# A minibinder against the helical face of prophage minor tail protein Z

The surface covered by this binder lay mainly on two helical segments of prophage minor tail protein Z (GPZ) from Hyphomicrobiales, one near each end of the chain. Leucine, valine and methionine formed a hydrophobic patch there, bordered by polar and charged side chains. The 78-residue minibinder met it with helices 1 and 4. All structures and binding outcomes described here were computed predictions, and none was measured experimentally.

Target sequence: MSGLLEVKLDDAQLARMANLLGAAGKNAGKAIVRAVNHTGDKARTRMVRTLTAQTGLKRKVIVRALKVDRASTGGPKGNGARSAYVIRSRGGDISLKFFGAKEGPGGVTAKVRGKSWHDDHAFMTGGRWPNRTRLKLGGHVYKRLGRKRIPIAEQRSGLFIPEEMITGESEAAFFEVVESDLTDRLVHEVGRLLEGGR

Starting binder: SNEKHLIIFQVFLTQMNVSPETKEKLTKIFLRYLEANEKGDDKRMEELEEEMLEVLKNPSHKRKMVHFFKAIRRLMKQ

Predicted starting complex, target first:
């Protein structure tokens, strides 16, 4: 599963802005790209913080699922230019072990989206309580499929980072920052360019 | 200089992707805004800000314009 958020000026807008700034005798492309990327980084930071609260996952787990493609002017001929800051995510159903899964005498508990998850018949260890030993199964949560000891199936959260990223408060937090900050950053970066910066 | 601030305004209007008619209206008001700033006429600047907001019908554009006023005032003080 994959998800996508972006901070974008379309190619026509970018060209018009570059022409305006080029007529002023300045290198426009870098200033505009810096504004887009700065805004994107800030929006990403807010989104990640909101996602941590929304999902119950640690920031590290969320950040590892994300890939950022930054806006760029490209090479001297414009090769590889990108007009958008893009956050992509990929991932499947996340293991319960990342949601604080713990086994006790009454089964396994975890916390997904701030809500308790519990299953009387789930396990992470073998043997009888309290003298259980850790199974060499990666610390994941399992459940028997039938009455026999095997086969077993890994129990997962039903939570997908790509879906969470593009729904609810996480998506709103990203675009709230874009709306509030892109204008301010454009004014600052263009102002610096026109005063002889870069 | 007012030339620099006008260029910044034109970049901002391009970011908003407004119609050419709206762009022309706003530019005329902004030129008067720059004149008011030269004279230190803060009251006139506030009136012209309200005038520019009334040209915009889209609430999202109005919010962006408010952010622009804050940013450009900060820049003009430097």
């Amino acid at each position: 599963m994959s998800g996508l958020l972006e901070v974008k000026l379309d190619d026509a807008q970018l060209a018009r802005m570059a022409n305006l700034l080029g007529a002023a005798g300045k290198n426009a492309g870098k200033a505009i790209v810096r504004a887009v990327n700065h805004t994107g980084d800030k929006a990403r930071t807010r989104m990640v913080r909101t996602l941590t609260a929304q999902t119950g996952l640690k920031r590290k787990v969320i950040v590892r699922a994300l890939k950022v493609d930054r806006a760029s002017t490209g090479g001297p001929k414009g090769n590889g230019a990108r007009s958008a800051y893009v956050i992509r995510s990929r991932g499947g159903d996340i293991s319960l072990k990342f949601f604080g899964a713990k086994e006790g005498p009454g089964g396994v508990t975890a916390k997904v989206r701030g809500k308790s998850w519990h299953d009387d018949h789930a396990f992470m260890t073998g043997g009888r309580w309290p003298n259980r030993t850790r199974l060499k199964l990666g610390g994941h949560v399992y459940k028997r499929l039938g009455r026999k000891r095997i086969p077993i199936a890994e129990q997962r959260s039903g939570l997908f980072i790509p879906e969470e990223m593009i729904t609810g408060e996480s998506e709103a937090a990203f675009f709230e920052v874009v709306e509030s900050d892109l204008t301010d950053r454009l004014v600052h970066e263009v102002g610096r360019l026109l005063e002889g910066g870069r | 200089s007012n030339e620099k601030h006008l260029i910044i305004f034109q970049v901002f209007l391009t970011q908003m992707n407004v119609s050419p008619e709206t762009k022309e209206k706003l530019t005329k008001i902004f030129l008067r805004y720059l004149e008011a700033n030269e004279k230190g006429d803060d009251k006139r600047m506030e009136e012209l800000e309200e005038e520019m907001l009334e040209v915009l019908k889209n609430p999202s554009h109005k919010r962006k314009m408010v952010h622009f006023f804050k940013a450009i005032r900060r820049l003009m003080k430097q």

Each trial mutated the binder and was compared with the baseline, the best design up to that point. Mutations were carried forward only where stated.

## Helices 1 and 4 across the patch

Trial 1 made K64R in helix 4, where lysine only grazed target Thr183. Predicted binding was stronger, and the mutation was kept. Arginine lightly touched target Glu179 as well as Thr183. Its longer reach toward the acidic side chain may have helped, although such faint contacts explain little.

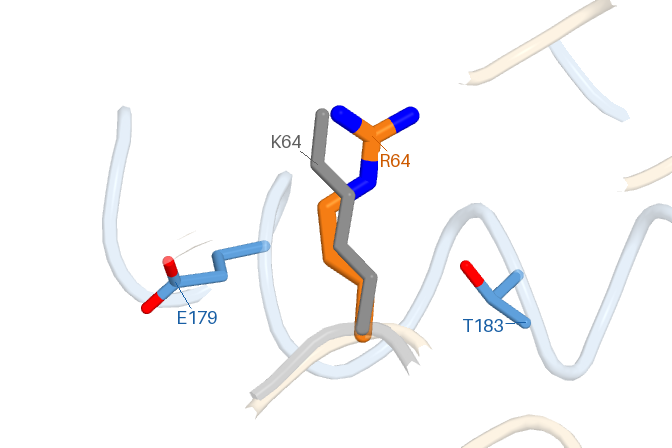
K64R beside target Glu179 and Thr183, with the old side chain gray, the new one orange and target residues blue. Dashes in these pictures mark polar contacts in a single prediction; the discussion ignores those that don't recur across predictions.

Trial 2 combined I8V and H67S. Ile8 had packed against target Val187 and Leu194, and His67 against target Ser180 and Thr183. The pair was computed to be favorable and entered the baseline. Val8 retained only the Val187 contact, while Ser67 touched Thr183 and hydrogen-bonded to the backbone of target Glu179. That bond may have offset contacts lost at binder Lys4 and Thr14, but neither mutation could be credited alone.

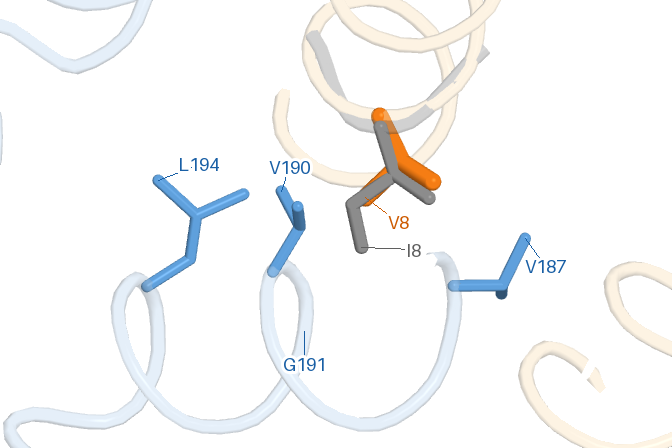
I8V with target Val187, Val190, Gly191 and Leu194.

In trial 3, Q10F replaced a helix 1 glutamine that rested on target Leu20. Predicted binding was far weaker. The variant had no reliable bound arrangement, leaving the cause unclear, though a rigid ring may have fitted poorly where a flexible polar chain had lain.

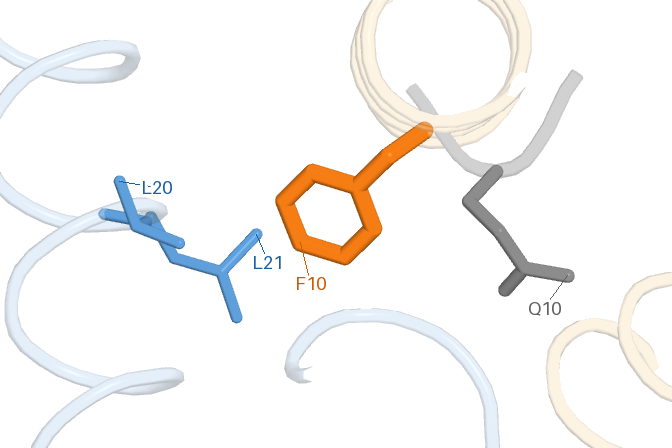
Q10F beside target Leu20 and Leu21.

Trial 4 paired I7Y, at a helix 1 contact with target Leu194, and A71W, at a helix 4 contact with target Asp184 and Val187. The combination was computed to be strongly unfavorable, and the binder could not be placed with confidence. Either aromatic ring might have crowded the interface.

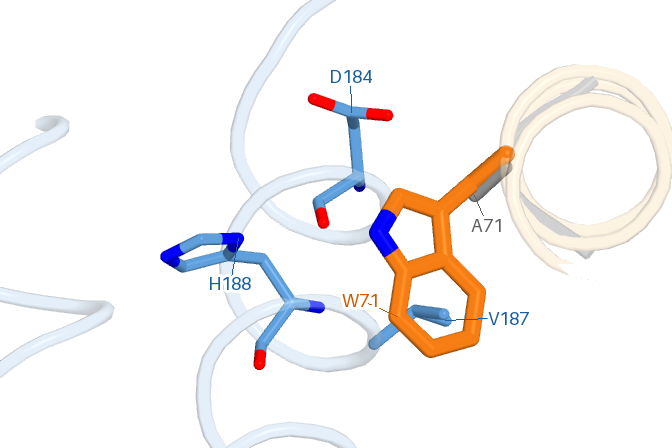
A71W laid onto the earlier design's pose, near target Asp184, Val187 and His188.

Trial 5 introduced Q15Y and S67H. In the baseline, Gln15 of helix 1 touched target Leu9 and Leu186, while Ser67 contacted target Thr183 and the Glu179 backbone. Predicted binding strengthened, and both mutations were carried forward.

Tyr15 kept both leucine contacts and added packing against target Leu182 and a backbone hydrogen bond to target Gln13. His67 again lay on target Ser180 and Thr183. Binder Thr14 regained its bond to target Gln13, and binder Thr14 and Asn17 engaged target Arg16, although binder Ala71 lost touch with target Asp184. Tyrosine plausibly filled the leucine cluster better than glutamine, but its effect was not isolated.

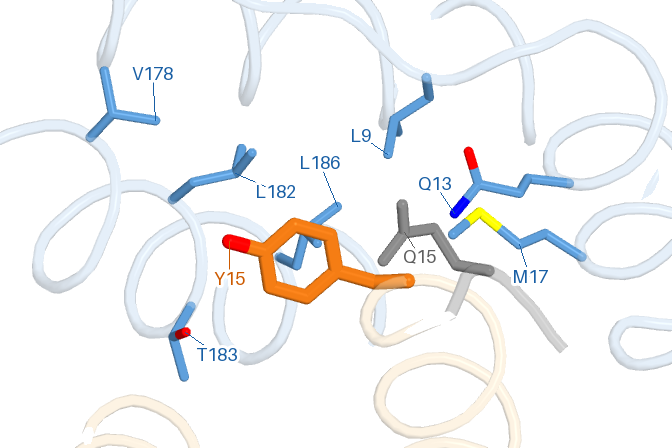
Q15Y among target Leu9, Gln13, Leu182 and Leu186.

## Around target Thr183 and Val187

Trial 6 made A71F at an alanine that faced target Val187. Predicted binding fell sharply, and no dependable complex emerged. As with tryptophan, the likely difficulty was too little room for a ring between the helices.

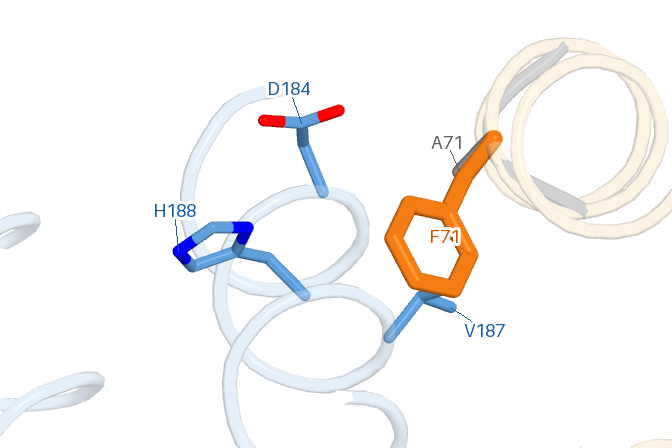
A71F overlaid on the earlier design's pose, with target Asp184, Val187 and His188.

Q10I and F12Q came together in trial 7, altering residues that touched target Leu20 and Thr183, respectively. They were computed to be highly unfavorable, and the binder's placement was uncertain. Position 10 may again have suffered from a hydrophobic replacement, or the amide at position 12 may have been costly to bury.

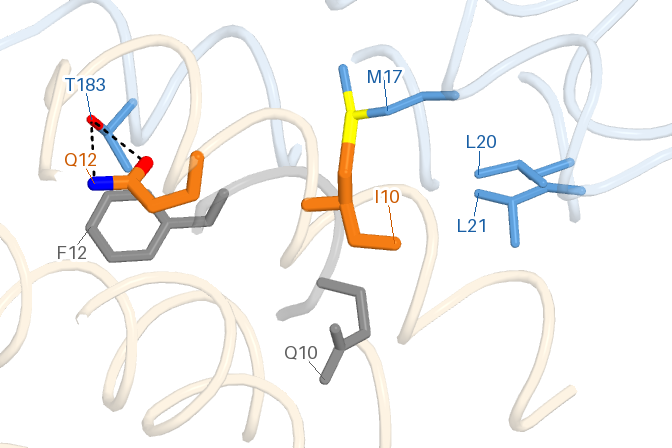
Q10I and F12Q with target Met17, Leu20, Leu21 and Thr183.

Trial 8 tested H67S with R74K. His67 had lain against target Ser180 and Thr183, and Arg74, also in helix 4, had formed a salt bridge with target Asp184. Predicted binding was essentially unchanged, so the baseline stood. Serine still touched Thr183 and lysine preserved the bridge, which probably accounted for the tolerance.

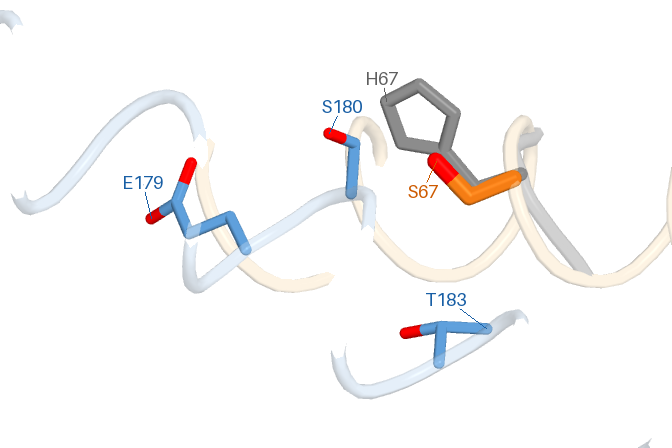
H67S near target Glu179, Ser180 and Thr183.

Trial 9 made Y15I and H67T. Tyr15 had contacted target Leu9, Gln13, Leu182 and Leu186, and His67 had touched target Ser180 and Thr183. Much weaker binding was predicted. Ile15 gained target Met17 but lost Leu9 and Leu182, Thr67 kept only Thr183, and binder Thr14 lost its bond to Gln13. Since position 67 had accepted serine, the missing tyrosine ring was the likelier cause, though threonine could have contributed.

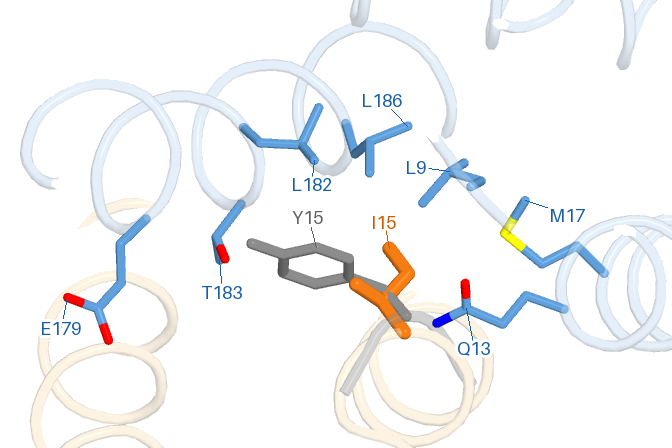
Y15I among target Leu9, Met17, Leu182 and Leu186.

In trial 10, K4M and V11Q altered helix 1. Lys4 had touched target Leu194 and paired with target Glu195, while Val11 sat among target Met17, Leu20, Leu21 and Val190. The mutations were computed to be very unfavorable, with no trustworthy bound structure. A polar amide probably suited that hydrophobic pocket poorly, and methionine could not keep the salt bridge.

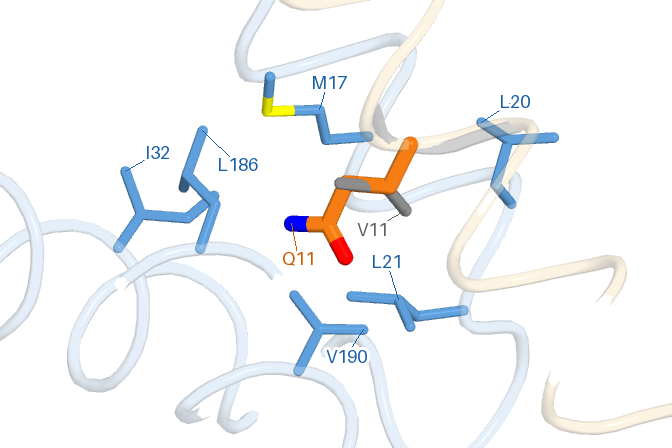
V11Q placed on the earlier design's pose, among target Met17, Leu20, Leu21 and Val190.

Trial 11, F68W, enlarged a helix 4 residue that leaned on target Val187. Predicted binding was weaker. Tryptophan touched the same valine, so the contacts did not explain the loss; its bulk may have been harder to accommodate.

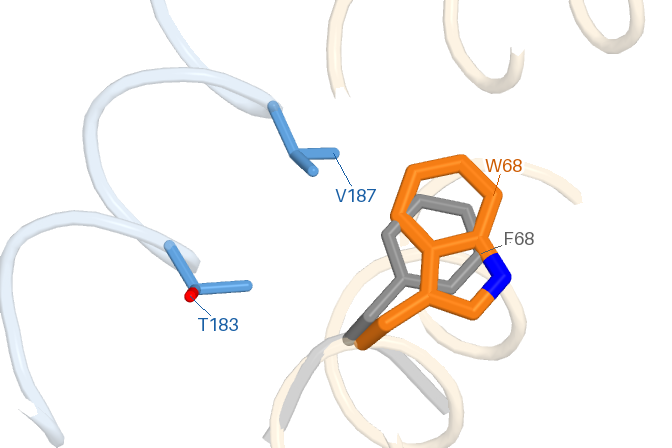
F68W beside target Thr183 and Val187.

Trial 12 applied F12I to the ring lying against target Thr183. The mutation was computed to be neutral and was not retained. Ile12 instead contacted target Leu186 and Val187, while binder Tyr15 picked up Thr183, suggesting that one hydrophobic arrangement had substituted for another.

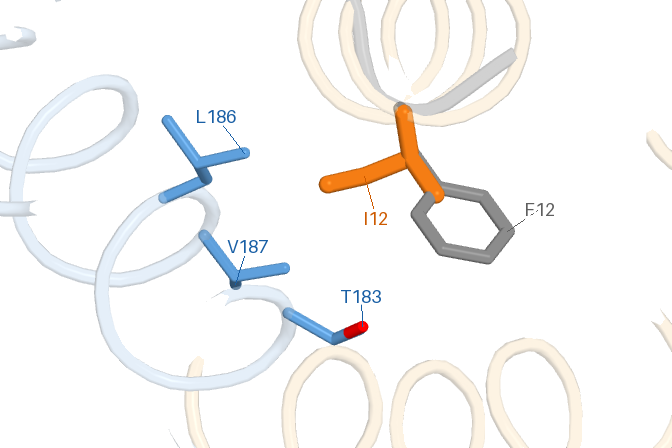
F12I with target Thr183, Leu186 and Val187.

## Along the target helix from Glu179 to Glu195

Trial 13 joined V8I, at a contact with target Val187, to H67A, at a contact with target Ser180 and Thr183. Predicted binding stayed about level, leaving the baseline in place. Ile8 additionally reached target Leu194 and Ala67 kept both of histidine's partners, but binder Leu75 lost target Val187 and Gly191. These gains and losses may have cancelled.

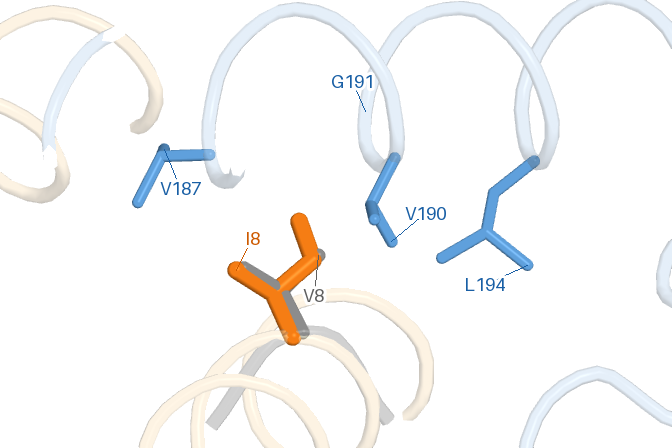
V8I near target Val187, Val190, Gly191 and Leu194.

Trial 14 combined K4I and A71Y. Lys4 had engaged target Leu194 and Glu195, and Ala71 had touched target Val187. Binding was predicted to be far weaker, and the complex could not be modelled reliably. Crowding at position 71 would fit all three aromatic replacements, although removing the lysine's charge may also have mattered.

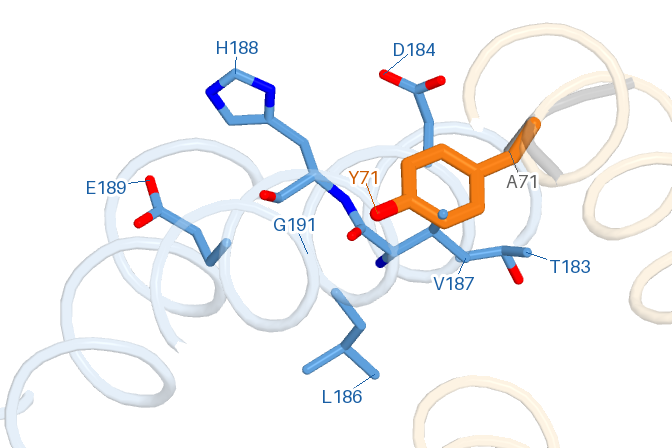
A71Y superimposed on the earlier design's pose, near target Asp184, Val187 and His188.

In trial 15, L75R replaced a helix 4 leucine lying on target Val187 and Gly191. The computed effect was negligible, and leucine stayed. Arg75 kept Gly191, hydrogen-bonded to the backbone of target His188 and formed a salt bridge with target Glu195. Binder Lys4 lost its own bridge to that glutamate, so one ion pair appeared to have replaced another.

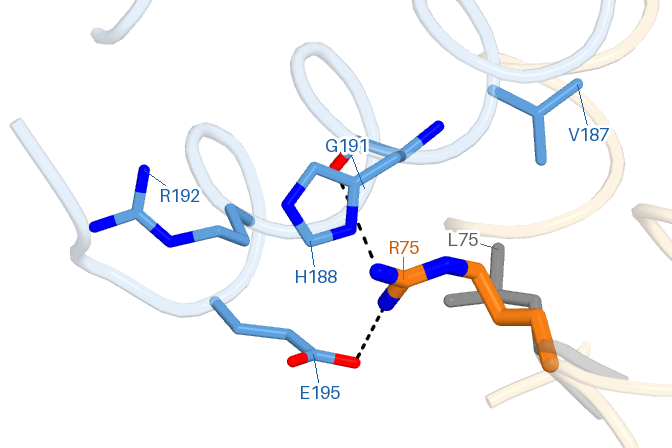
L75R with target Val187, His188, Gly191 and Glu195.

Trial 16 made K23E and R64T. Lys23 in helix 2 had no lasting contact with the target, whereas Arg64 now rested against target Glu179. Predicted binding hardly changed, and neither mutation was adopted. Glu23 formed a salt bridge with target Arg16, which lost its hydrogen bond to binder Asn17, and Thr64 only brushed target Glu179 and Thr183. The new bridge may have balanced those losses.

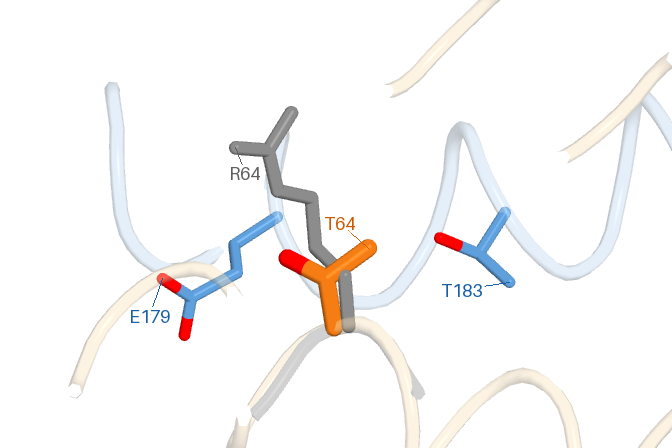
R64T beside target Glu179 and Thr183.

## The whole interface

The best design came from trial 5 and carried I8V, Q15Y and K64R, with histidine restored at position 67. Its predicted binding was far stronger than that of the starting binder, and its interface was modelled with confidence.

Final binder: SNEKHLIVFQVFLTYMNVSPETKEKLTKIFLRYLEANEKGDDKRMEELEEEMLEVLKNPSHKRRMVHFFKAIRRLMKQ

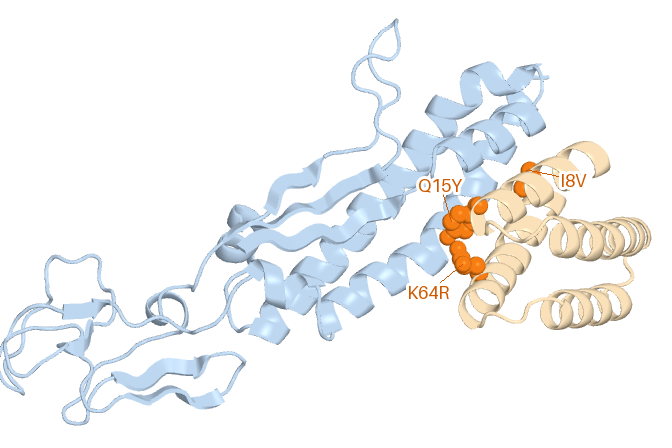
The final complex, with the target pale blue, the binder pale orange and the side chains that differ from the start as orange spheres.

The predictions favored a closely fitted hydrophobic center. On binder helix 1, this meant valine at 11, tyrosine at 15 against the target's leucine cluster, valine or isoleucine at 8, and phenylalanine or isoleucine at 12. On helix 4, it meant alanine at 71 and phenylalanine at 68, both against target Val187.

Around that center, the favored design set binder Lys4, Arg63 and Arg74 against target Glu195, Glu179 and Asp184, respectively. Arginine was preferred to lysine at binder position 64, while 67 accepted histidine, serine or alanine. New salt bridges brought no predicted gain when existing bonds to the same partners were lost.

The predictions argued most directly against aromatic rings at binder position 71, phenylalanine in place of Gln10, and tryptophan at 68. From paired mutations, and so less certainly, they also discouraged glutamine at 11 or 12 and isoleucine at 15.